# Substitutions in a nanobody designed against a bacterial J domain-containing protein

The target is a bacterial J domain-containing protein, possibly one domain of it: MKMNRYQEITAARKLLEIPETATMASIKSSYKRLLTKWHPDKCGEDREKCNEMTRKIVSAYQTILEYCRQYQYSFSEEAVKRHLSPEQWWLEHFGDDPLWGNDMKRK

The starting nanobody, numbered sequentially like the target: QVQLVESGGGSVQPGESLRLSCQASGRNFILAPLAWYRQAPGKQRELVARINALDIAIYGDSAWGRFTISRDNTRNTVYLQMTSLNVEDTAVYYCNGLAVSWDDFDTFYDYWGRGTQVTVSS

Predicted complex (target, then binder):
Amino acid sequence: MKMNRYQEITAARKLLEIPETATMASIKSSYKRLLTKWHPDKCGEDREKCNEMTRKIVSAYQTILEYCRQYQYSFSEEAVKRHLSPEQWWLEHFGDDPLWGNDMKRK
Amino acid sequence: QVQLVESGGGSVQPGESLRLSCQASGRNFILAPLAWYRQAPGKQRELVARINALDIAIYGDSAWGRFTISRDNTRNTVYLQMTSLNVEDTAVYYCNGLAVSWDDFDTFYDYWGRGTQVTVSS
């Protein structure tokens, strides 16, 4: 199958009202906000239109989650340092864990 | 709970066409992508086609150019139009859907039909 994957992901991203870069937390926040807005019992539109929108929102969210799940994250020192703030101790704290930290320290 | 029921399978000769249908039913769920998978004897189950609620379709290699997936949201039905069938298309065809419930819309659940047999033989 040779779908334009960029177009598929971009349509989903725009429907979820997510900018071109986003955290998982903000993606989930947009999903929940939109799903609540279009809930068939609460939305200001007719029920069929609200049902259509909820199906689209869930489908778009699934598309974004699939993209994120397949994404190859870099755990190199350079990549990790680019995303850490000075106050973000999570990776360094878990880096000392004997089960987790040995793999991270060997980079 | 979601139930998926396939129909339209049968025996055909090479070169003929078939149209499979899958009807979804249930309450308190949002059914997003719908798909057709197939499994031939002795082979692993493989994706035939998938369609999301934005009407974007993805096809497996074996279906490319010959099969068309579509959905009718007013009937909660997904279709697979198969053309130019050959012996290698003999398999059980399964309907698959991913859904969330309004009670737990953070978690996707897989639902599968029982399958419908397609047999292509001369």

All structures and outcomes here were computed by a prediction model, and none was tested experimentally.

Trial 1. The nanobody received I to W at position 30 and Y to H at position 59, which together were predicted to weaken binding. In CDR1, I30 had rested against the target's T54, R55 and V58, while Y59 in CDR2 only grazed the target's M1. Tryptophan may have been too bulky, but the variant could not be placed reliably. The starting design remained the running best.

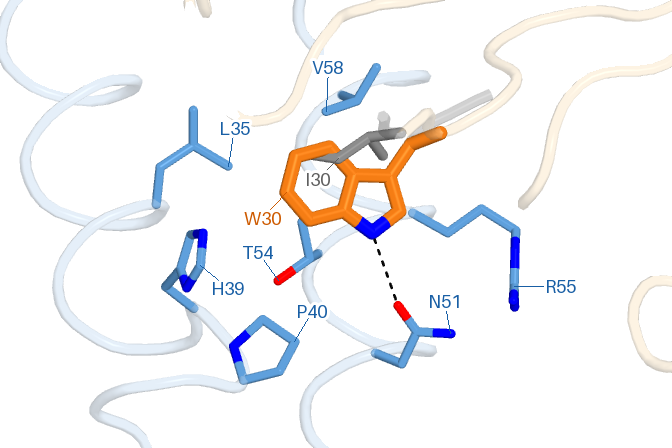
I to W at position 30 near target T54, R55 and V58, with the old side chain gray, the new one orange and target residues blue. These views use one predicted model apiece and draw its polar contacts as dashes; the discussion ignores those that don't recur across predictions.

Trial 2. Two CDR2 substitutions, R to H at position 50 and N to S at position 52, weakened predicted binding and were dropped. R50 had formed a salt bridge with the target's E66, which the shorter, mostly neutral histidine did not replace. Position 52 touched the target only lightly in either form, and the binder's P33 lost its packing on target Q62.

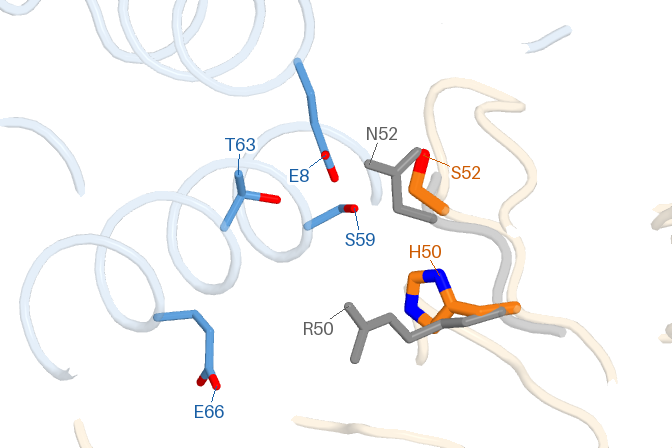
R to H at position 50 and N to S at position 52, with target E8, S59, T63 and E66.

Trial 3. Combining P to D at position 33, N to Q at position 52 and I to L at position 58 was predicted to weaken binding. P33 had leaned on the target's Q62 and I58 on its M1, with N52 contributing little. No dependable structure emerged to explain the result, and the set was discarded.

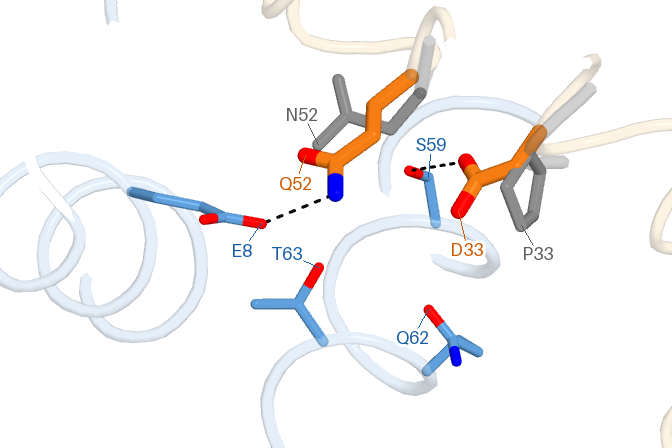
N to Q at position 52 and P to D at position 33, with target E8, S59, Q62 and T63.

Trial 4. With L to Y at position 54 and F to Y at position 105, predicted binding strengthened, giving a new running best. In CDR2, L54 had packed only on the target's K56, whereas the broader tyrosine also reached L15, S59 and A60. In CDR3, Y105 kept phenylalanine's backbone hydrogen bond to target Y31 and its packing on Y31, K32 and L35. The wider coverage at 54 was a plausible cause, though neither substitution was tested alone.

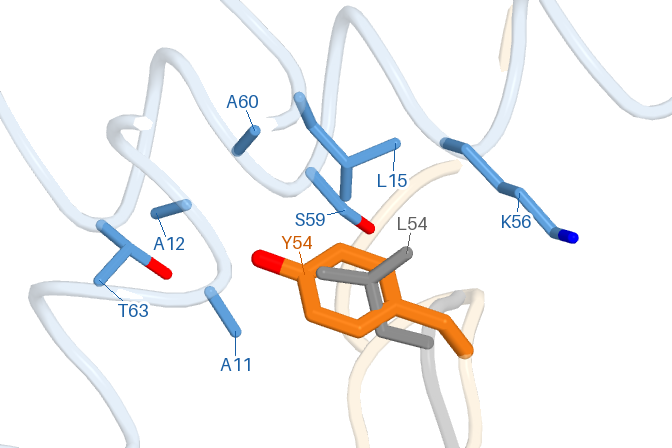
L to Y at position 54, with target L15, K56, S59 and A60.

Trial 5. Next came I to P at position 30, R to Y at position 50 and Y to I at position 105. Predicted binding weakened sharply, and all were rejected. The set disturbed packing near target V58, removed the charge facing target E66 and took the ring off target Y31, K32 and L35. With the variant's position uncertain, these effects could not be separated.

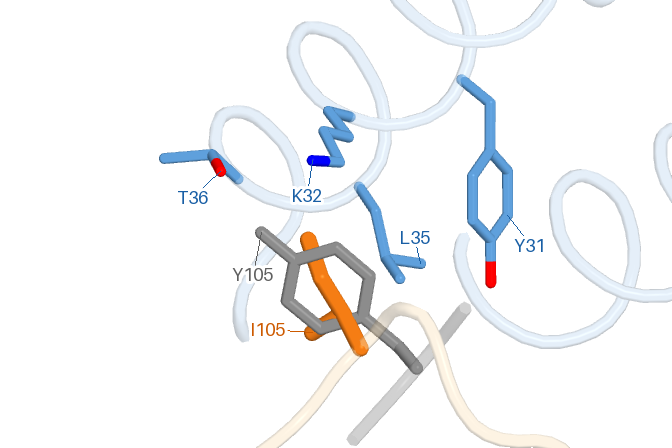
Y to I at position 105, with target Y31, K32, L35 and T36.

Trial 6. The substitutions A to V at position 57, Y to F at position 59 and D to E at position 106 were predicted to strengthen binding, and all joined the running best. In CDR3, E106 kept aspartate's salt bridge to target K32 and also packed against it, perhaps thanks to its extra methylene. The binder's N52 settled onto target S59. Positions 57 and 59 made no steady contact before or after, so any contribution from them was unexplained.

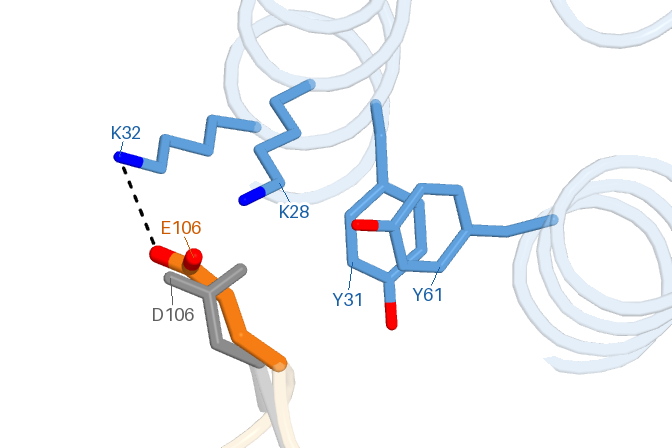
D to E at position 106, with target K28, Y31, K32 and Y61.

Trial 7. Pairing Y to N at position 54 with Y to S at position 105 greatly weakened predicted binding, so both tyrosines stayed. N54 retained only target K56, and S105 only the backbone hydrogen bond to target Y31. The binder's A32 and N52 also lost their packing on target S59, as did W102 on target L35. Small polar side chains probably covered these partly hydrophobic patches poorly.

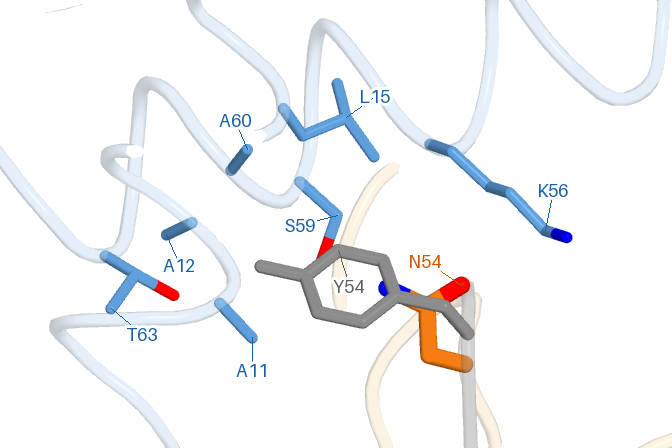
Y to N at position 54, with target L15, K56, S59 and A60.

Trial 8. Binding was predicted to weaken with I to F at position 58 and L to I at position 98, and neither was kept. F58 lost isoleucine's faint contact with target E8, while I98 in CDR3 packed on target Q62 as leucine had. The binder's N52 slipped off target S59, but these small differences offered no clear explanation.

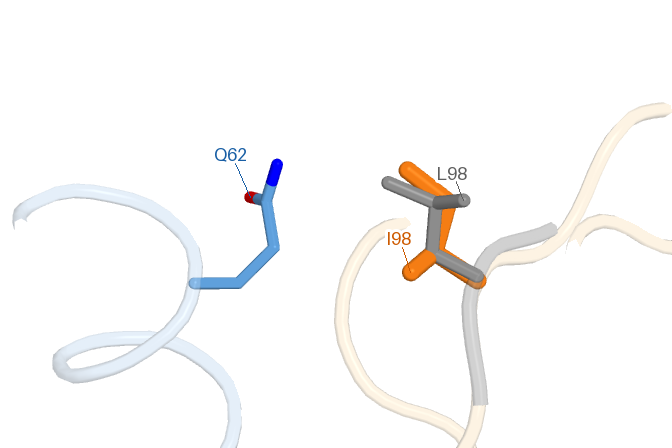
L to I at position 98, with target Q62.

Trial 9. This trial combined I to F at position 30, R to K at position 50 and L to R at position 98. Predicted binding weakened substantially, leaving the running best in place. F30 kept target R55 but lost T54 and V58, and the binder's W102 lost target H39 and T54. The salt bridge to target E66 passed from position 50 to R98, which also made a backbone hydrogen bond to target Q62, and E106 gained a bridge to target K28. The new polar contacts apparently did not compensate for the losses.

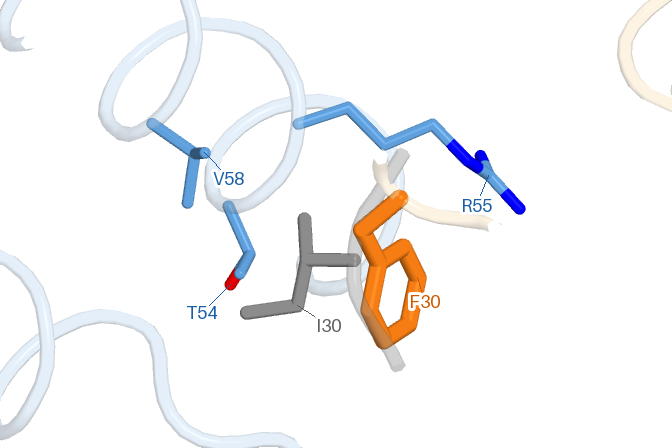
I to F at position 30, with target T54, R55 and V58.

Trial 10. In CDR2, Y to V at position 54 and I to L at position 56 were predicted to weaken binding severely and were set aside. I56 had packed on the target's M3 and E8. Valine may have been too short to span the tyrosine's patch, or leucine's different branching may have fitted poorly, but there was no trustworthy structure to check.

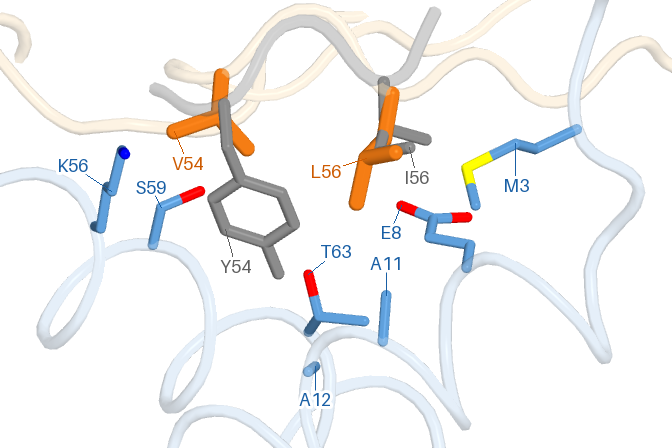
Y to V at position 54 and I to L at position 56, with target M3, E8, K56 and S59.

Trial 11. Changing V to L at position 100 and F to S at position 108, both in CDR3, greatly weakened predicted binding. V100 had touched target V58, and F108 had lain across V58, Y61, Q62 and L65. Serine would likely leave that largely hydrophobic surface uncovered, although the model found no convincing arrangement for the variant. Both substitutions were dropped.

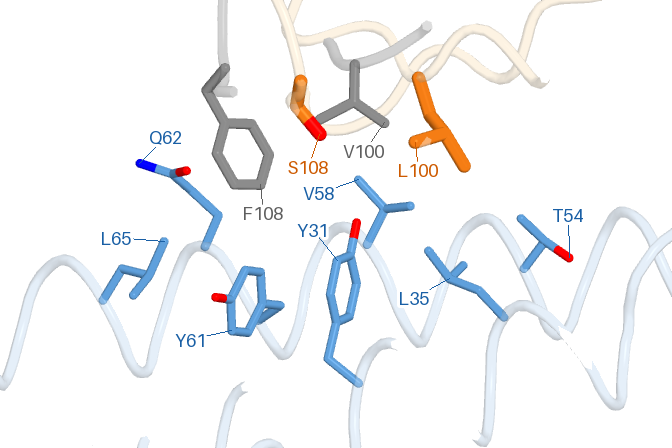
F to S at position 108 and V to L at position 100, with target V58, Y61, Q62 and L65.

Trial 12. A to N at position 32 and Y to W at position 54 brought a large weakening of predicted binding and were not kept. In CDR1, N32 touched target R55 in place of alanine's V58 and S59. W54 kept target A60 and gained A11, but lost L15, K56 and S59. Other contacts shifted too, with framework T74 reaching target E48, suggesting that the larger side chains had displaced the nanobody.

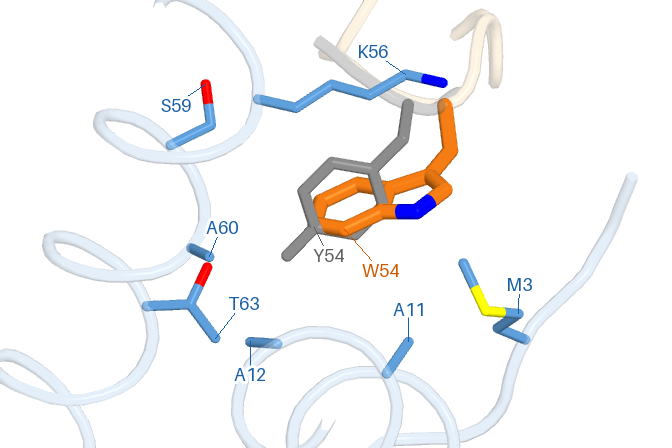
Y to W at position 54, with target A11, K56, S59 and A60.

Trial 13. The variant with Y to R at position 54, Y to N at position 105 and F to N at position 108 was predicted to weaken binding drastically and was discarded. Polar side chains replaced rings that had covered the target's L15, L35 and L65, respectively. Lost hydrophobic packing was a reasonable suspect, but the binding geometry was unresolved.

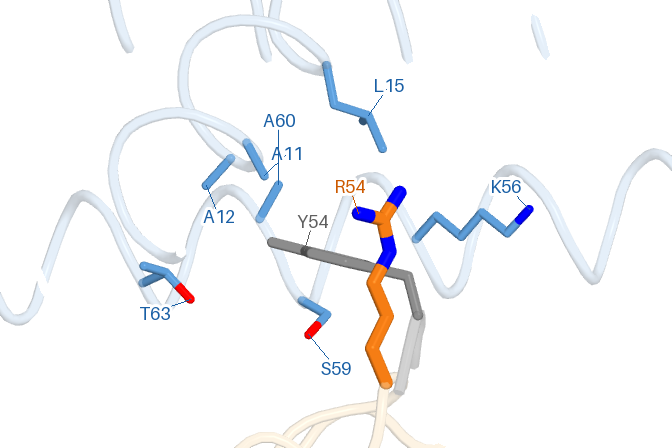
Y to R at position 54, with target L15, K56, S59 and A60.

Trial 14. Together, R to K at position 50, Y to I at position 54 and E to Y at position 106 left predicted binding about the same, so the running best stood. The salt bridges to target E66 and K32 disappeared, and I54 touched only target K56. However, Y106 packed on the target's K28, Y31 and Y61 and hydrogen-bonded to the K28 backbone, which may have offset those losses.

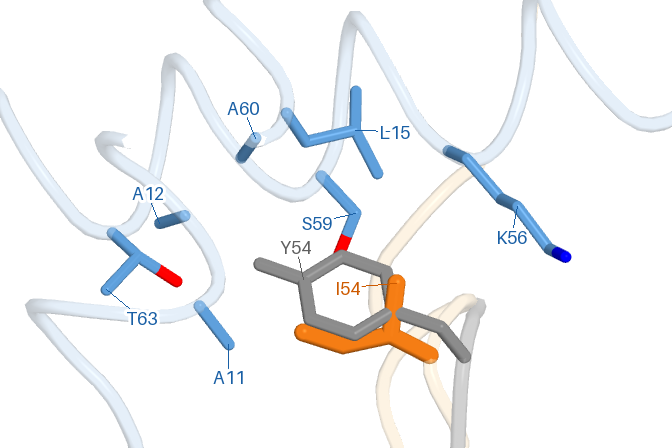
Y to I at position 54, with target L15, K56, S59 and A60.

Trial 15. Substituting P to A at position 33 and L to M at position 34 was predicted to strengthen binding, and this became the running best. Neither new residue held a steady contact, so proline's packing on target Q62 was lost, as was that of the binder's N52 on target S59. The neighboring A32, however, gained a backbone hydrogen bond to S59. Removing proline's rigid ring may have let CDR1 adjust, though M34 could also have contributed.

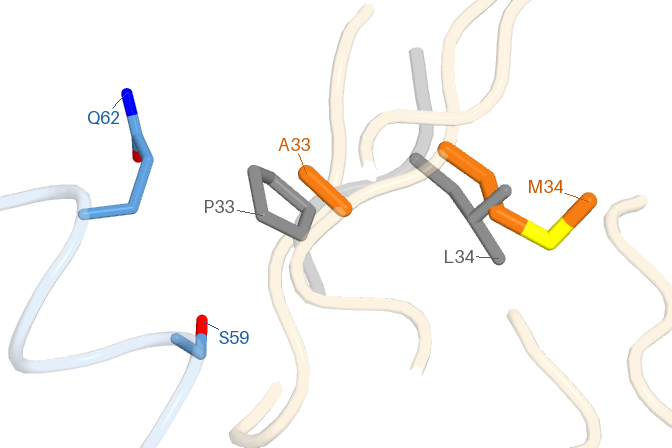
P to A at position 33 and L to M at position 34, with target S59 and Q62.

Trial 16. With E to S at position 106 and F to Y at position 108, predicted binding became much weaker, and the pair was rejected. Serine could not supply glutamate's salt bridge to target K32, and tyrosine's hydroxyl may have suited the surface around target L65 poorly. The variant's placement was too uncertain to confirm either explanation.

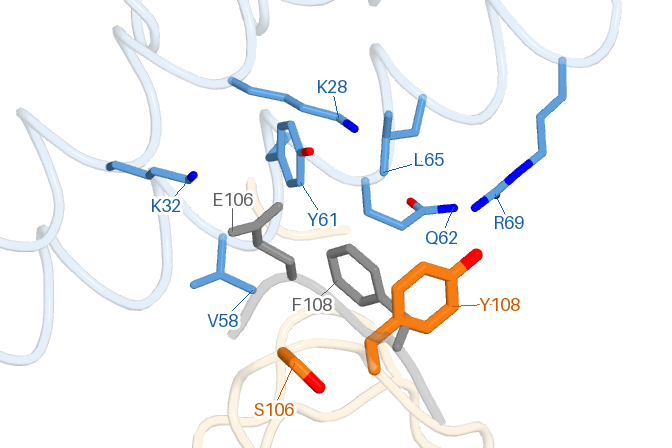
F to Y at position 108 and E to S at position 106, overlaid on the earlier design's pose with target K32, V58, Y61, Q62 and L65.

Trial 17. L to I at position 98 and W to R at position 102 made little difference to predicted binding and were not adopted. I98 still touched target Q62, but R102 lost tryptophan's packing on target L35, H39, P40 and T54. Among other shifts, the binder's A32 reached target Q62, while Y54 gained target A11 and a hydrogen bond to the E8 backbone. These gains may have compensated.

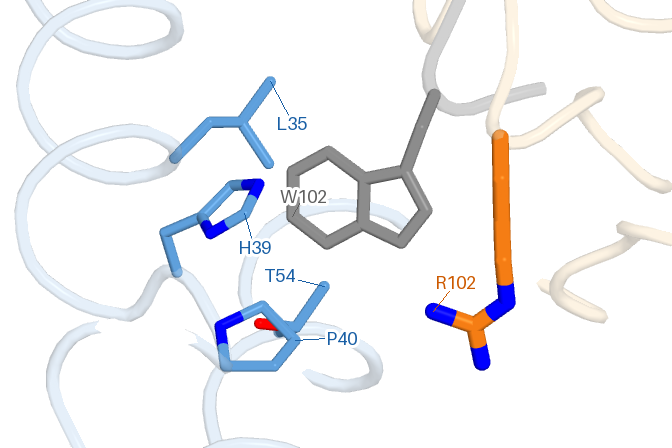
W to R at position 102, with target L35, H39, P40 and T54.

Trial 18. Two reversions, Y to L at position 54 and F to Y at position 59, left predicted binding essentially unchanged, and the running best was retained. Y59 made no steady contact, where phenylalanine had brushed target K2. This time L54 covered target A12, K56, S59 and A60, suggesting that this patch did not require a ring.

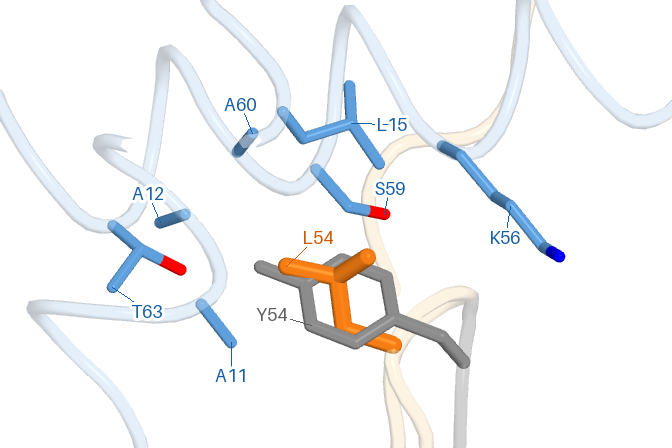
Y to L at position 54, with target A12, K56, S59 and A60.

The best design overall came from trial 15 and carried the substitutions of trials 4, 6 and 15. It was predicted to bind far more strongly than the start, with moderate confidence in its interface.

Its sequence: QVQLVESGGGSVQPGESLRLSCQASGRNFILAAMAWYRQAPGKQRELVARINAYDIVIFGDSAWGRFTISRDNTRNTVYLQMTSLNVEDTAVYYCNGLAVSWDDYETFYDYWGRGTQVTVSS

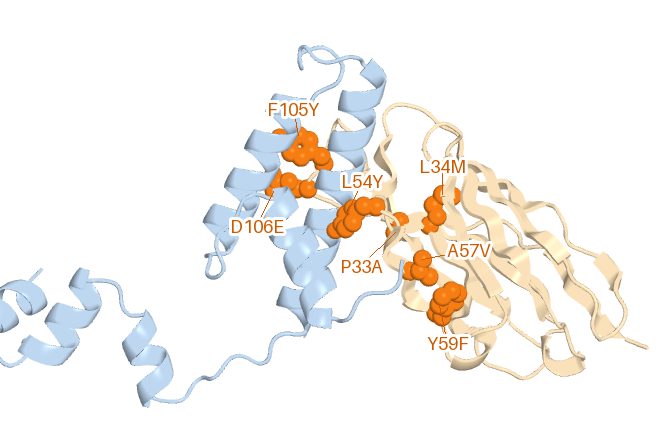
The final complex, with the target pale blue, the nanobody pale orange and side chains that differ from the start as orange spheres.

Since substitutions were always tested in groups, individual preferences remain inferences. The predictions favored aromatic CDR3 side chains on the target's hydrophobic surfaces: tyrosine or phenylalanine at binder position 105 against Y31, K32 and L35, and phenylalanine at 108 against V58, Y61, Q62 and L65. They also favored the binder's I30, A32 and V100 around target V58, tyrosine or leucine at 54 beside target K56, S59 and A60, and a CDR1 backbone able to hydrogen-bond to S59.

The binder's R50 and E106 complemented target E66 and K32, but these salt bridges, like the packing of W102, could be traded for other contacts at little predicted cost. The predictions argued against sets that put large rings at binder position 30, polar residues or tryptophan at 54, or small polar side chains at 105 and 108.